# Nanobody changes against a Streptomyces monooxygenase reductase subunit

The target is the reductase subunit of a flavin-dependent monooxygenase from Streptomyces, or possibly one domain of it.

Target sequence: MIVRVTGTDVVIEGGDDLTRLHVATALAPDAATQVLCRARVGRLADDGTVLLDLEALRVRASEWDVPDGWGARWQAMIDFAGRKGWLSADGRSVQAHVEWEG

Starting nanobody sequence: QVQLQESGGGLVQAGGSLRLSCAASGSIIGRSTVGWYRQAPGKQRELVAAIIYPGRIKYANSVKGRFTISRDNAANTVYLQMNSLKPEDTAVYYCNVEVLLLGPETENYWGQGTQVTVSS

Folding the sequences together gives this model.
């Protein structure tokens, strides 16, 4: 899935594709941080990566009807990220890459 | 692991055209952000054109209307059609493939570069 940060909101693109997860934005870092924080979706880390709240993403990605088995694939994505060491210590957040489009 | 092979560079007169090709050794072009960068002597490498996954196209302002990026996913190849070439376009042109999966880092692959020289 792609977490698109617009000037005013966070939009999920490709929510059915759980083989990928990154943030995409045309905003500058400070502006993108403000939108992510206001939406309670995540925050930029000092190293330029993003830390995303998994429950916030799950709710937004499943806001409408999802294919059967999506929930199992969602958990499989989290389990994979955990094995890679990309989860926060409490397991509530995941590290991702930011694609800067600006 | 993934190898990129650029071709199509050379010497051309101002106002001329060239088509660059970048062939990838793996079936990744349709699943990646792909782009062309250039570096002139004494300058930093700069973006020329990209197809940002899944399909958004971006051009540098200096090449808009003159250059066209495209891809053929079946051929696993990225193209740069360069028209109305100027001496300022003289540089080494590099192909880039960025694989965006899970995690905080991306896998980036670069070609060796192809020289484009535009004579006045």
């Amino acid at each position: 899935m792609i977490v698109r940060v617009t000037g005013t909101d966070v939009v999920i693109e490709g929510g059915d594709d759980l083989t990928r997860l990154h943030v995409a934005t045309a905003l500058a870092p400070d502006a993108a941080t403000q939108v992510l924080c206001r939406a309670r979706v995540g925050r930029l880390a000092d190293d330029g990566t993003v830390l995303l709240d998994l429950e916030a993403l799950r709710v937004r990605a499943s806001e409408w009807d999802v294919p059967d088995g999506w929930g199992a694939r969602w958990q499989a994505m989290i389990d994979f990220a955990g094995r890679k060491g990309w989860l926060s210590a409490d397991g509530r957040s995941v590290q991702a890459h930011v694609e800067w489009e600006g | 692991q993934v190898q990129l092979q650029e071709s199509g560079g050379g010497l051309v007169q101002a106002g001329g055209s060239l088509r660059l090709s970048c062939a990838a050794s793996g079936s990744i072009i349709g699943r990646s952000t792909v782009g062309w960068y250039r570096q002139a002597p004494g300058k930093q490498r700069e973006l020329v054109a990209a197809i940002i996954y899944p399909g958004r196209i971006k051009y540098a302002n200096s090449v808009k209307g003159r250059f066209t990026i495209s891809r053929d996913n079946a051929a696993n190849t990225v193209y740069l059609q360069m028209n109305s070439l100027k001496p300022e376009d003289t540089a080494v042109y590099y192909c880039n493939v960025e694989v965006l999966l899970l995690g905080p880092e991306t896998e980036n692959y670069w070609g060796q570069g192809t020289q484009v020289t535009v004579s006045s």

The site spans the target's strand residues I2, L21, H22, Q95 and E99, loop residues R20, W86, H97 and E101, and helical residues M77 and F80. Numbering is sequential along each chain and follows no antibody scheme. All structures and outcomes here are unverified predictions from a structural model, not measurements.

Every change is in the nanobody. Each trial is compared with the working design, the best one so far.

## Trial 1: Y53L + L100I + L101V

In CDR2, Y53 rests against target I2 and R20. In CDR3, L100 lies on target H22, H97 and E99 and makes a backbone hydrogen bond to R20, while L101 pairs backbones with target L21.

Predicted binding is much weaker, and the starting design stays. The model cannot place the variant reliably, so the cause is unclear. Branching next to the backbone may constrain CDR3, or the tyrosine ring may be missed.

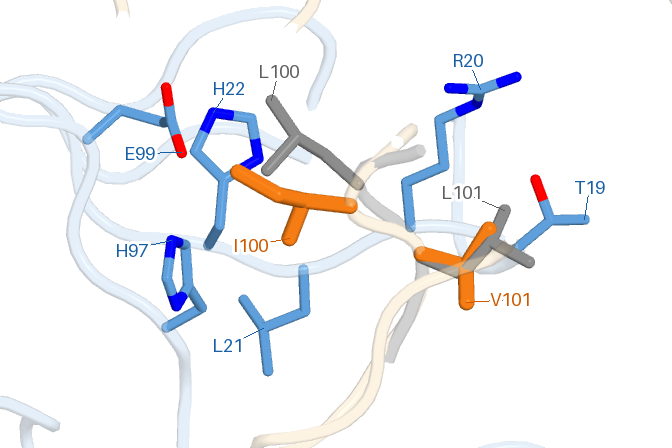
L100I and L101V near target R20, L21, H22 and H97, with old side chains in gray, new ones in orange and target residues in blue. Only one of the repeated predictions is pictured each time, with dashes for its possible hydrogen bonds; the text goes by what most predictions agree on, which may be fewer bonds.

## Trial 2: I52F + L100W + L102F

I52 in CDR2 touches target E101, and L100 covers target H22, H97 and E99. L102 sits among target T19, R20, L21, M77, F80 and W86.

Computed binding goes up sharply, and this becomes the working design. The binder's W100 keeps the leucine's contacts and adds a hydrogen bond to target H22. F102 retains target R20, L21, M77 and W86, and F52 reaches target W100 as well as E101. Broad rings probably cover these surfaces better, though no one change can take the credit.

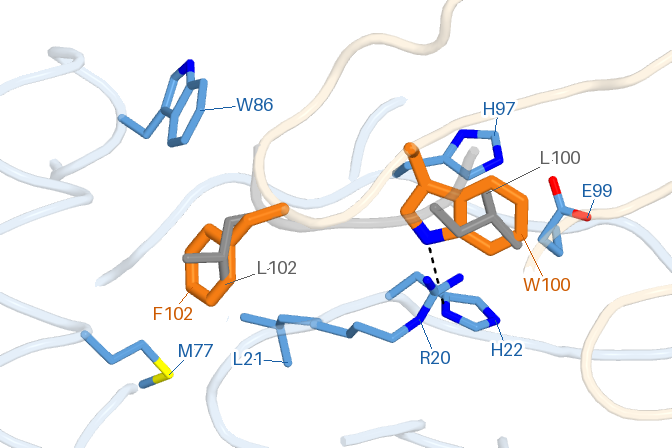
L102F and L100W beside target L21, H22, M77, W86, H97 and E99.

## Trial 3: K58T + P104L

K58 in CDR2 touches target G102 and hydrogen-bonds to its backbone. P104 in CDR3 lies against target T49, W86 and Q95.

The predicted effect is negative, so neither change is kept. L104 adds contact and a backbone hydrogen bond with target H97, but T58 only grazes target E101. Threonine seems too short to replace the lysine's bond, and that loss may outweigh the gain.

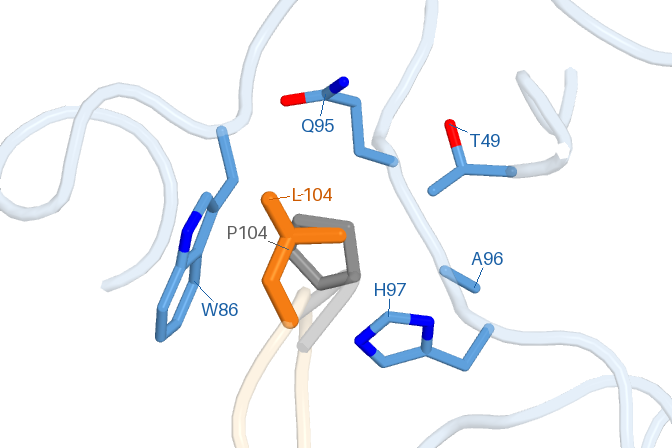
P104L with target T49, W86, Q95, A96 and H97.

## Trial 4: V99L + G103A + P104L

These changes are all in CDR3. V99 has no lasting target contact, G103 pairs backbones with target H97, and P104 meets target T49, W86 and Q95.

By the model, this variant is more likely to bind, and all three changes carry forward. A103 touches target W86 and pairs backbones with both L21 and H97. L104 trades target T49 for A96 and H97, with a backbone bond to the latter, while L99 just brushes target R20. The loop appears better anchored. P104L also features here, which points toward K58T as the liability in trial 3.

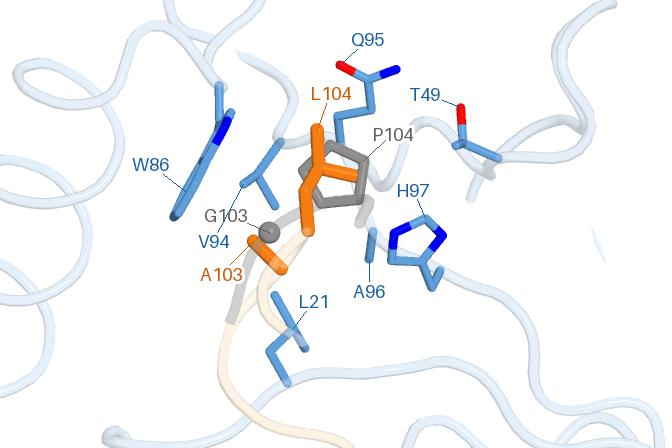
P104L and G103A among target L21, W86, Q95, A96 and H97.

## Trial 5: T33R + F102W + L104W

T33 in CDR1 hydrogen-bonds to target E99. F102 occupies the hollow around target L21, M77, F80, A81 and W86, and L104 lies along target W86 and Q95 to H97.

Computed binding falls steeply, and the variant is dropped. No dependable pose emerges. All three side chains grow, so crowding is a plausible cause.

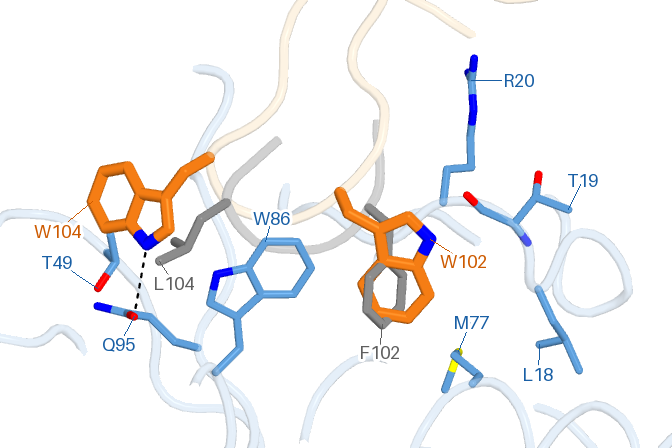
F102W and L104W near target R20, M77, W86 and Q95.

## Trial 6: F52V + R56E + L101V

F52 leans on target E101, with which R56 in CDR2 forms a salt bridge and a backbone hydrogen bond. L101 pairs backbones with target L21.

The model finds binding far less likely, leaving the working design as it is. The pose is uncertain, but placing glutamate opposite target E101 would be expected to turn attraction into repulsion. Either valine could contribute too.

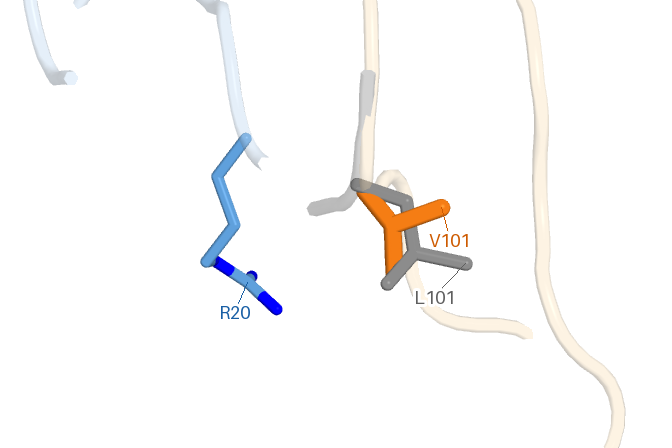
L101V next to target R20.

## Trial 7: E98R + T106V

In CDR3, E98 sits near the similarly charged target E99, and T106 rests on target H97.

Predicted binding is stronger, and both changes join the working design. R98 makes only marginal contact with target E99, so relief of repulsion is a likelier explanation than a new salt bridge. V106 keeps the contact with target H97 using a less polar side chain, and the binder's T33 now also presses on target E99.

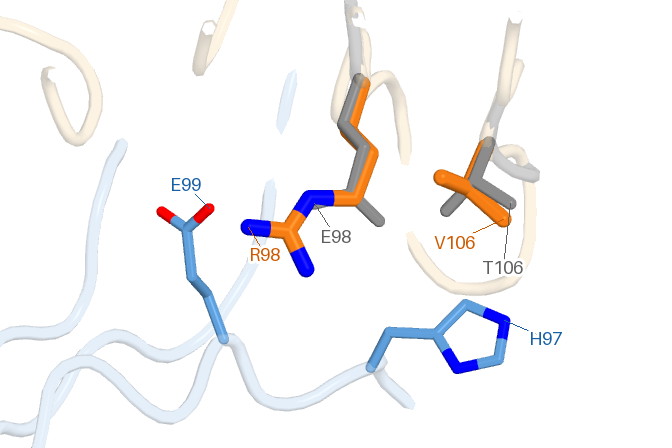
T106V and E98R with target H97 and E99.

## Trial 8: Y53Q + L101M + L104N

Y53 contacts target I2 and R20, L101 pairs backbones with target L21, and L104 covers target W86 and Q95 to H97.

The predicted effect is strongly negative, and nothing is kept. The model settles on no clear pose. Polar amides at 53 and 104 may be poor substitutes for side chains that bury nonpolar surface.

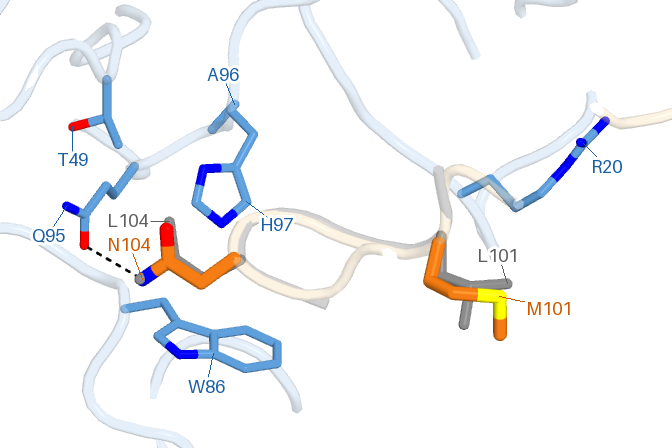
L104N and L101M near target R20, W86, Q95 and H97.

## Trial 9: Y53V + L99I + V106T

Y53 spans target I2 and R20, L99 skims target R20, and V106 sits on target H97.

Computed binding goes down a long way, so the working design holds. V53 keeps target I2 and gains a backbone bond to R4, but loses R20. The binder's W100 also loses its backbone bond to target R20, although R31 gains a salt bridge with target D17. I99 and T106 keep their predecessors' contacts, suggesting that the looser hold on target R20 matters most.

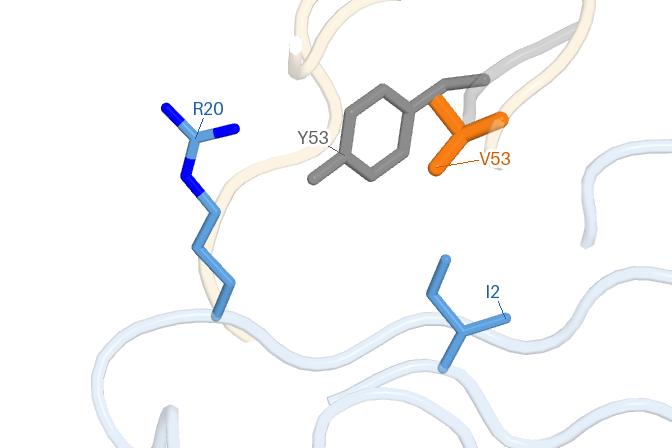
Y53V beside target I2 and R20.

## Trial 10: L104I + E105G

L104 lies on target W86 and Q95 to H97, and its CDR3 neighbor E105 also touches target W86.

This variant is less likely to bind, by the model, and is set aside. I104 keeps the leucine's partners, whereas G105 scarcely reaches target W86 and H97. Lost contact or added flexibility at 105 may be responsible, though isoleucine's shape could also matter.

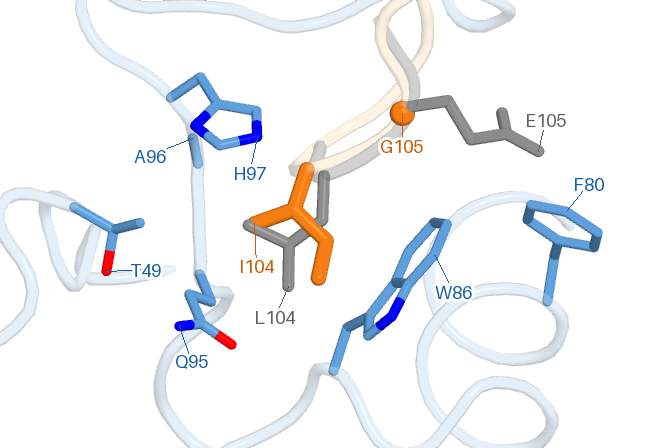
L104I and E105G with target W86, Q95, A96 and H97.

## Trial 11: T33R + W100N + A103Y

T33 and the binder's W100 both hydrogen-bond to target E99, and the tryptophan also covers target H22 and H97. A103 touches target W86 while pairing backbones with L21 and H97.

Predicted binding is far weaker, and the changes are discarded. With no reliable pose, the reasons are tentative: asparagine gives up a broad ring, and tyrosine may not fit the alanine's space.

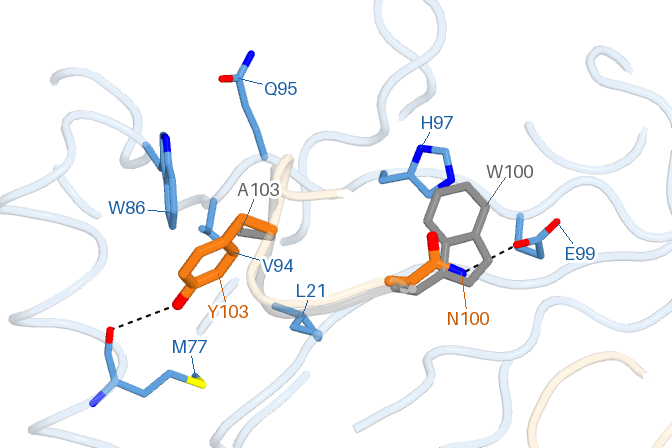
A103Y and W100N near target L21, W86, H97 and E99.

## Trial 12: P54M + R56L

P54 in CDR2 has only glancing contact with target I2, R4 and E13. R56 holds target E101 through a salt bridge and a backbone hydrogen bond.

The predicted effect is large and negative, so the working design remains. M54 fits more closely against all three of its target neighbors, but L56 touches target E101 without either polar link. The extra contact probably cannot repay that loss, and removing proline may also loosen the loop.

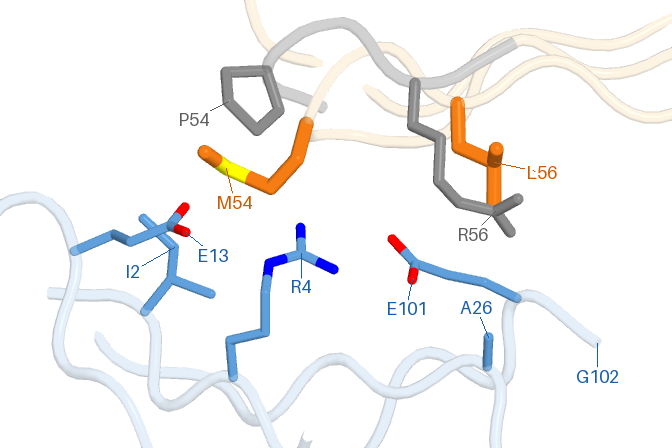
P54M and R56L with target I2, R4, E13 and E101.

## Trial 13: P54R + L104P

P54 grazes target I2, R4 and E13, while L104 runs along target W86 and Q95 to H97.

Binding becomes much less likely in the model, and neither change stays. R54 touches target I2 and forms a salt bridge with E13. P104 keeps a backbone bond to target H97 but no longer lies against it or A96. The binder's R31 and W100 both lose backbone bonds to target R20, suggesting a shift that costs more than the new bridge supplies.

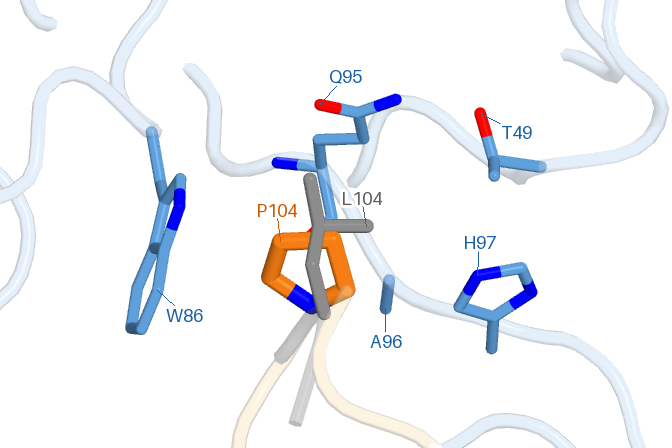
L104P against target W86, Q95, A96 and H97.

## Trial 14: V34T + A103G + L104P

V34 in CDR1 makes no consistent target contact. A103 pairs backbones with target L21 and H97, L104 also bonds to H97, and both touch target W86.

Computed binding drops heavily, and the variant is not adopted. T34 likewise stays off the target. G103 loses target L21 and W86, and P104 loses its bond to target H97, while the binder's R98 gains a salt bridge with target E99. This reversal supports A103 and L104, together, as the source of trial 4's gain.

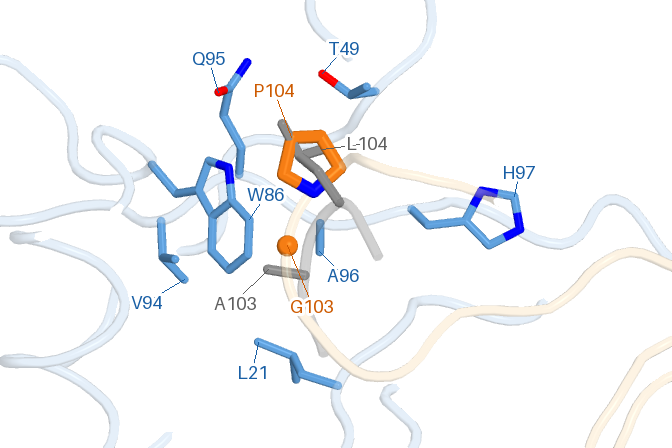
L104P and A103G among target L21, T49, W86, Q95 and H97.

## Trial 15: R31T + F52W + W100F

R31 in CDR1 makes a backbone bond to target R20, despite their like charges. F52 meets target E99 and E101. The binder's W100 lies on target H22, H97 and E99 and hydrogen-bonds to E99.

Predicted binding weakens greatly, so the working design is unchanged. T31 keeps the backbone bond without the repulsion, and W52 keeps the same partners. F100 covers the same residues but lacks the ring NH to bond with target E99. That is the clearest loss, though it may not explain so large an effect.

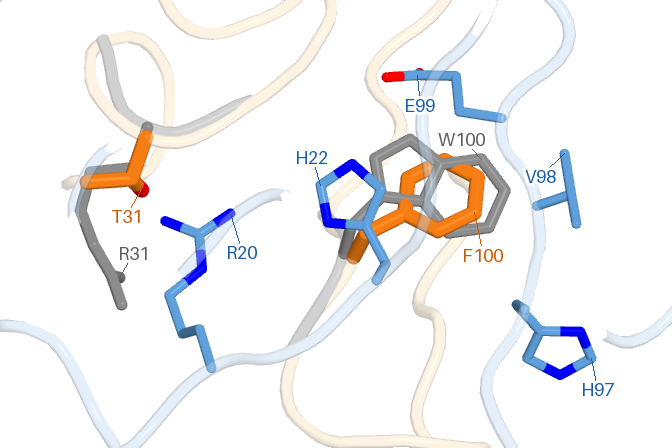
W100F and R31T near target R20, H22, H97 and E99.

## Trial 16: F52V + Y53V + R56I

In CDR2, F52 rests on target E99 and E101, Y53 on target I2 and R20, and R56 forms its salt bridge with target E101.

The model rates binding as far less likely, and none of the changes is retained. It finds no trustworthy pose. Removing both rings and the charge plausibly strips CDR2 of most of its grip.

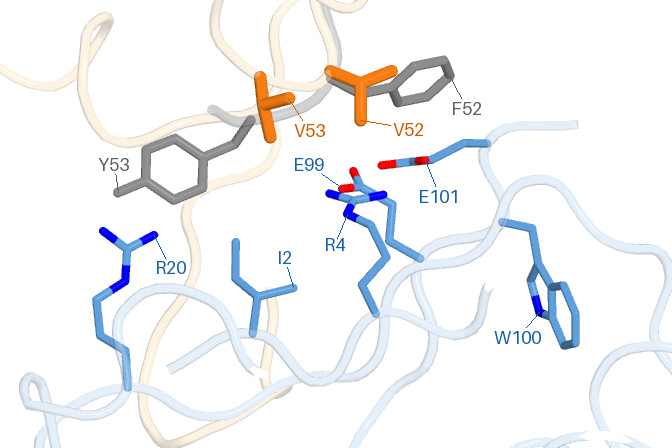
Y53V and F52V laid onto the earlier design's pose, near target I2, R20, E99 and E101.

## The resulting design

The best design comes from trial 7 and carries I52F + E98R + V99L + L100W + L102F + G103A + P104L + T106V. Its predicted binding is much stronger than that of the start, and the model is confident in its interface.

Final sequence: QVQLQESGGGLVQAGGSLRLSCAASGSIIGRSTVGWYRQAPGKQRELVAAIFYPGRIKYANSVKGRFTISRDNAANTVYLQMNSLKPEDTAVYYCNVRLWLFALEVENYWGQGTQVTVSS

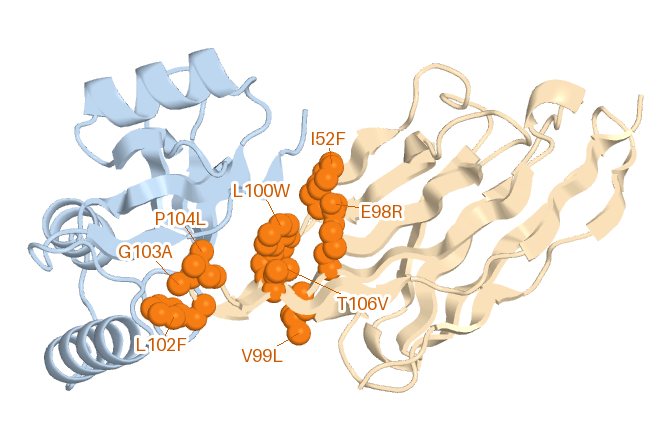
The whole final complex, with the target in pale blue, the binder in pale orange and side chains that differ from the start as orange spheres.

## What this target wants from a binder

The predictions favor a CDR3 that pairs backbones with target L21 and H97 and covers the nearby surface, though changes were always tested in groups. The preferred binder has tryptophan at 100, offering a broad ring and a hydrogen bond donor near target H22, H97 and E99. It has leucine at 101, phenylalanine at 102 in the hollow by target M77 and W86, and a small alanine at 103. Leucine at 104, glutamate at 105 and valine at 106 complete the cover over target W86 and H97.

In CDR2, the model favors phenylalanine at 52, tyrosine at 53 across target I2 and R20, and proline at 54. R56 and K58 suit the target's acidic end at E101 and G102. Near target E99, it favors a small hydrogen-bonding threonine at 33 and arginine over glutamate at 98.

The predictions argue against acidic side chains facing target E99 or E101, extra bulk at 33 or 102 to 104, and a return to glycine and proline at 103 and 104. Every variant replacing Y53, R56 or L101 has much weaker computed binding, and new salt bridges do not rescue variants that lose backbone bonds to target R20, L21 or H97.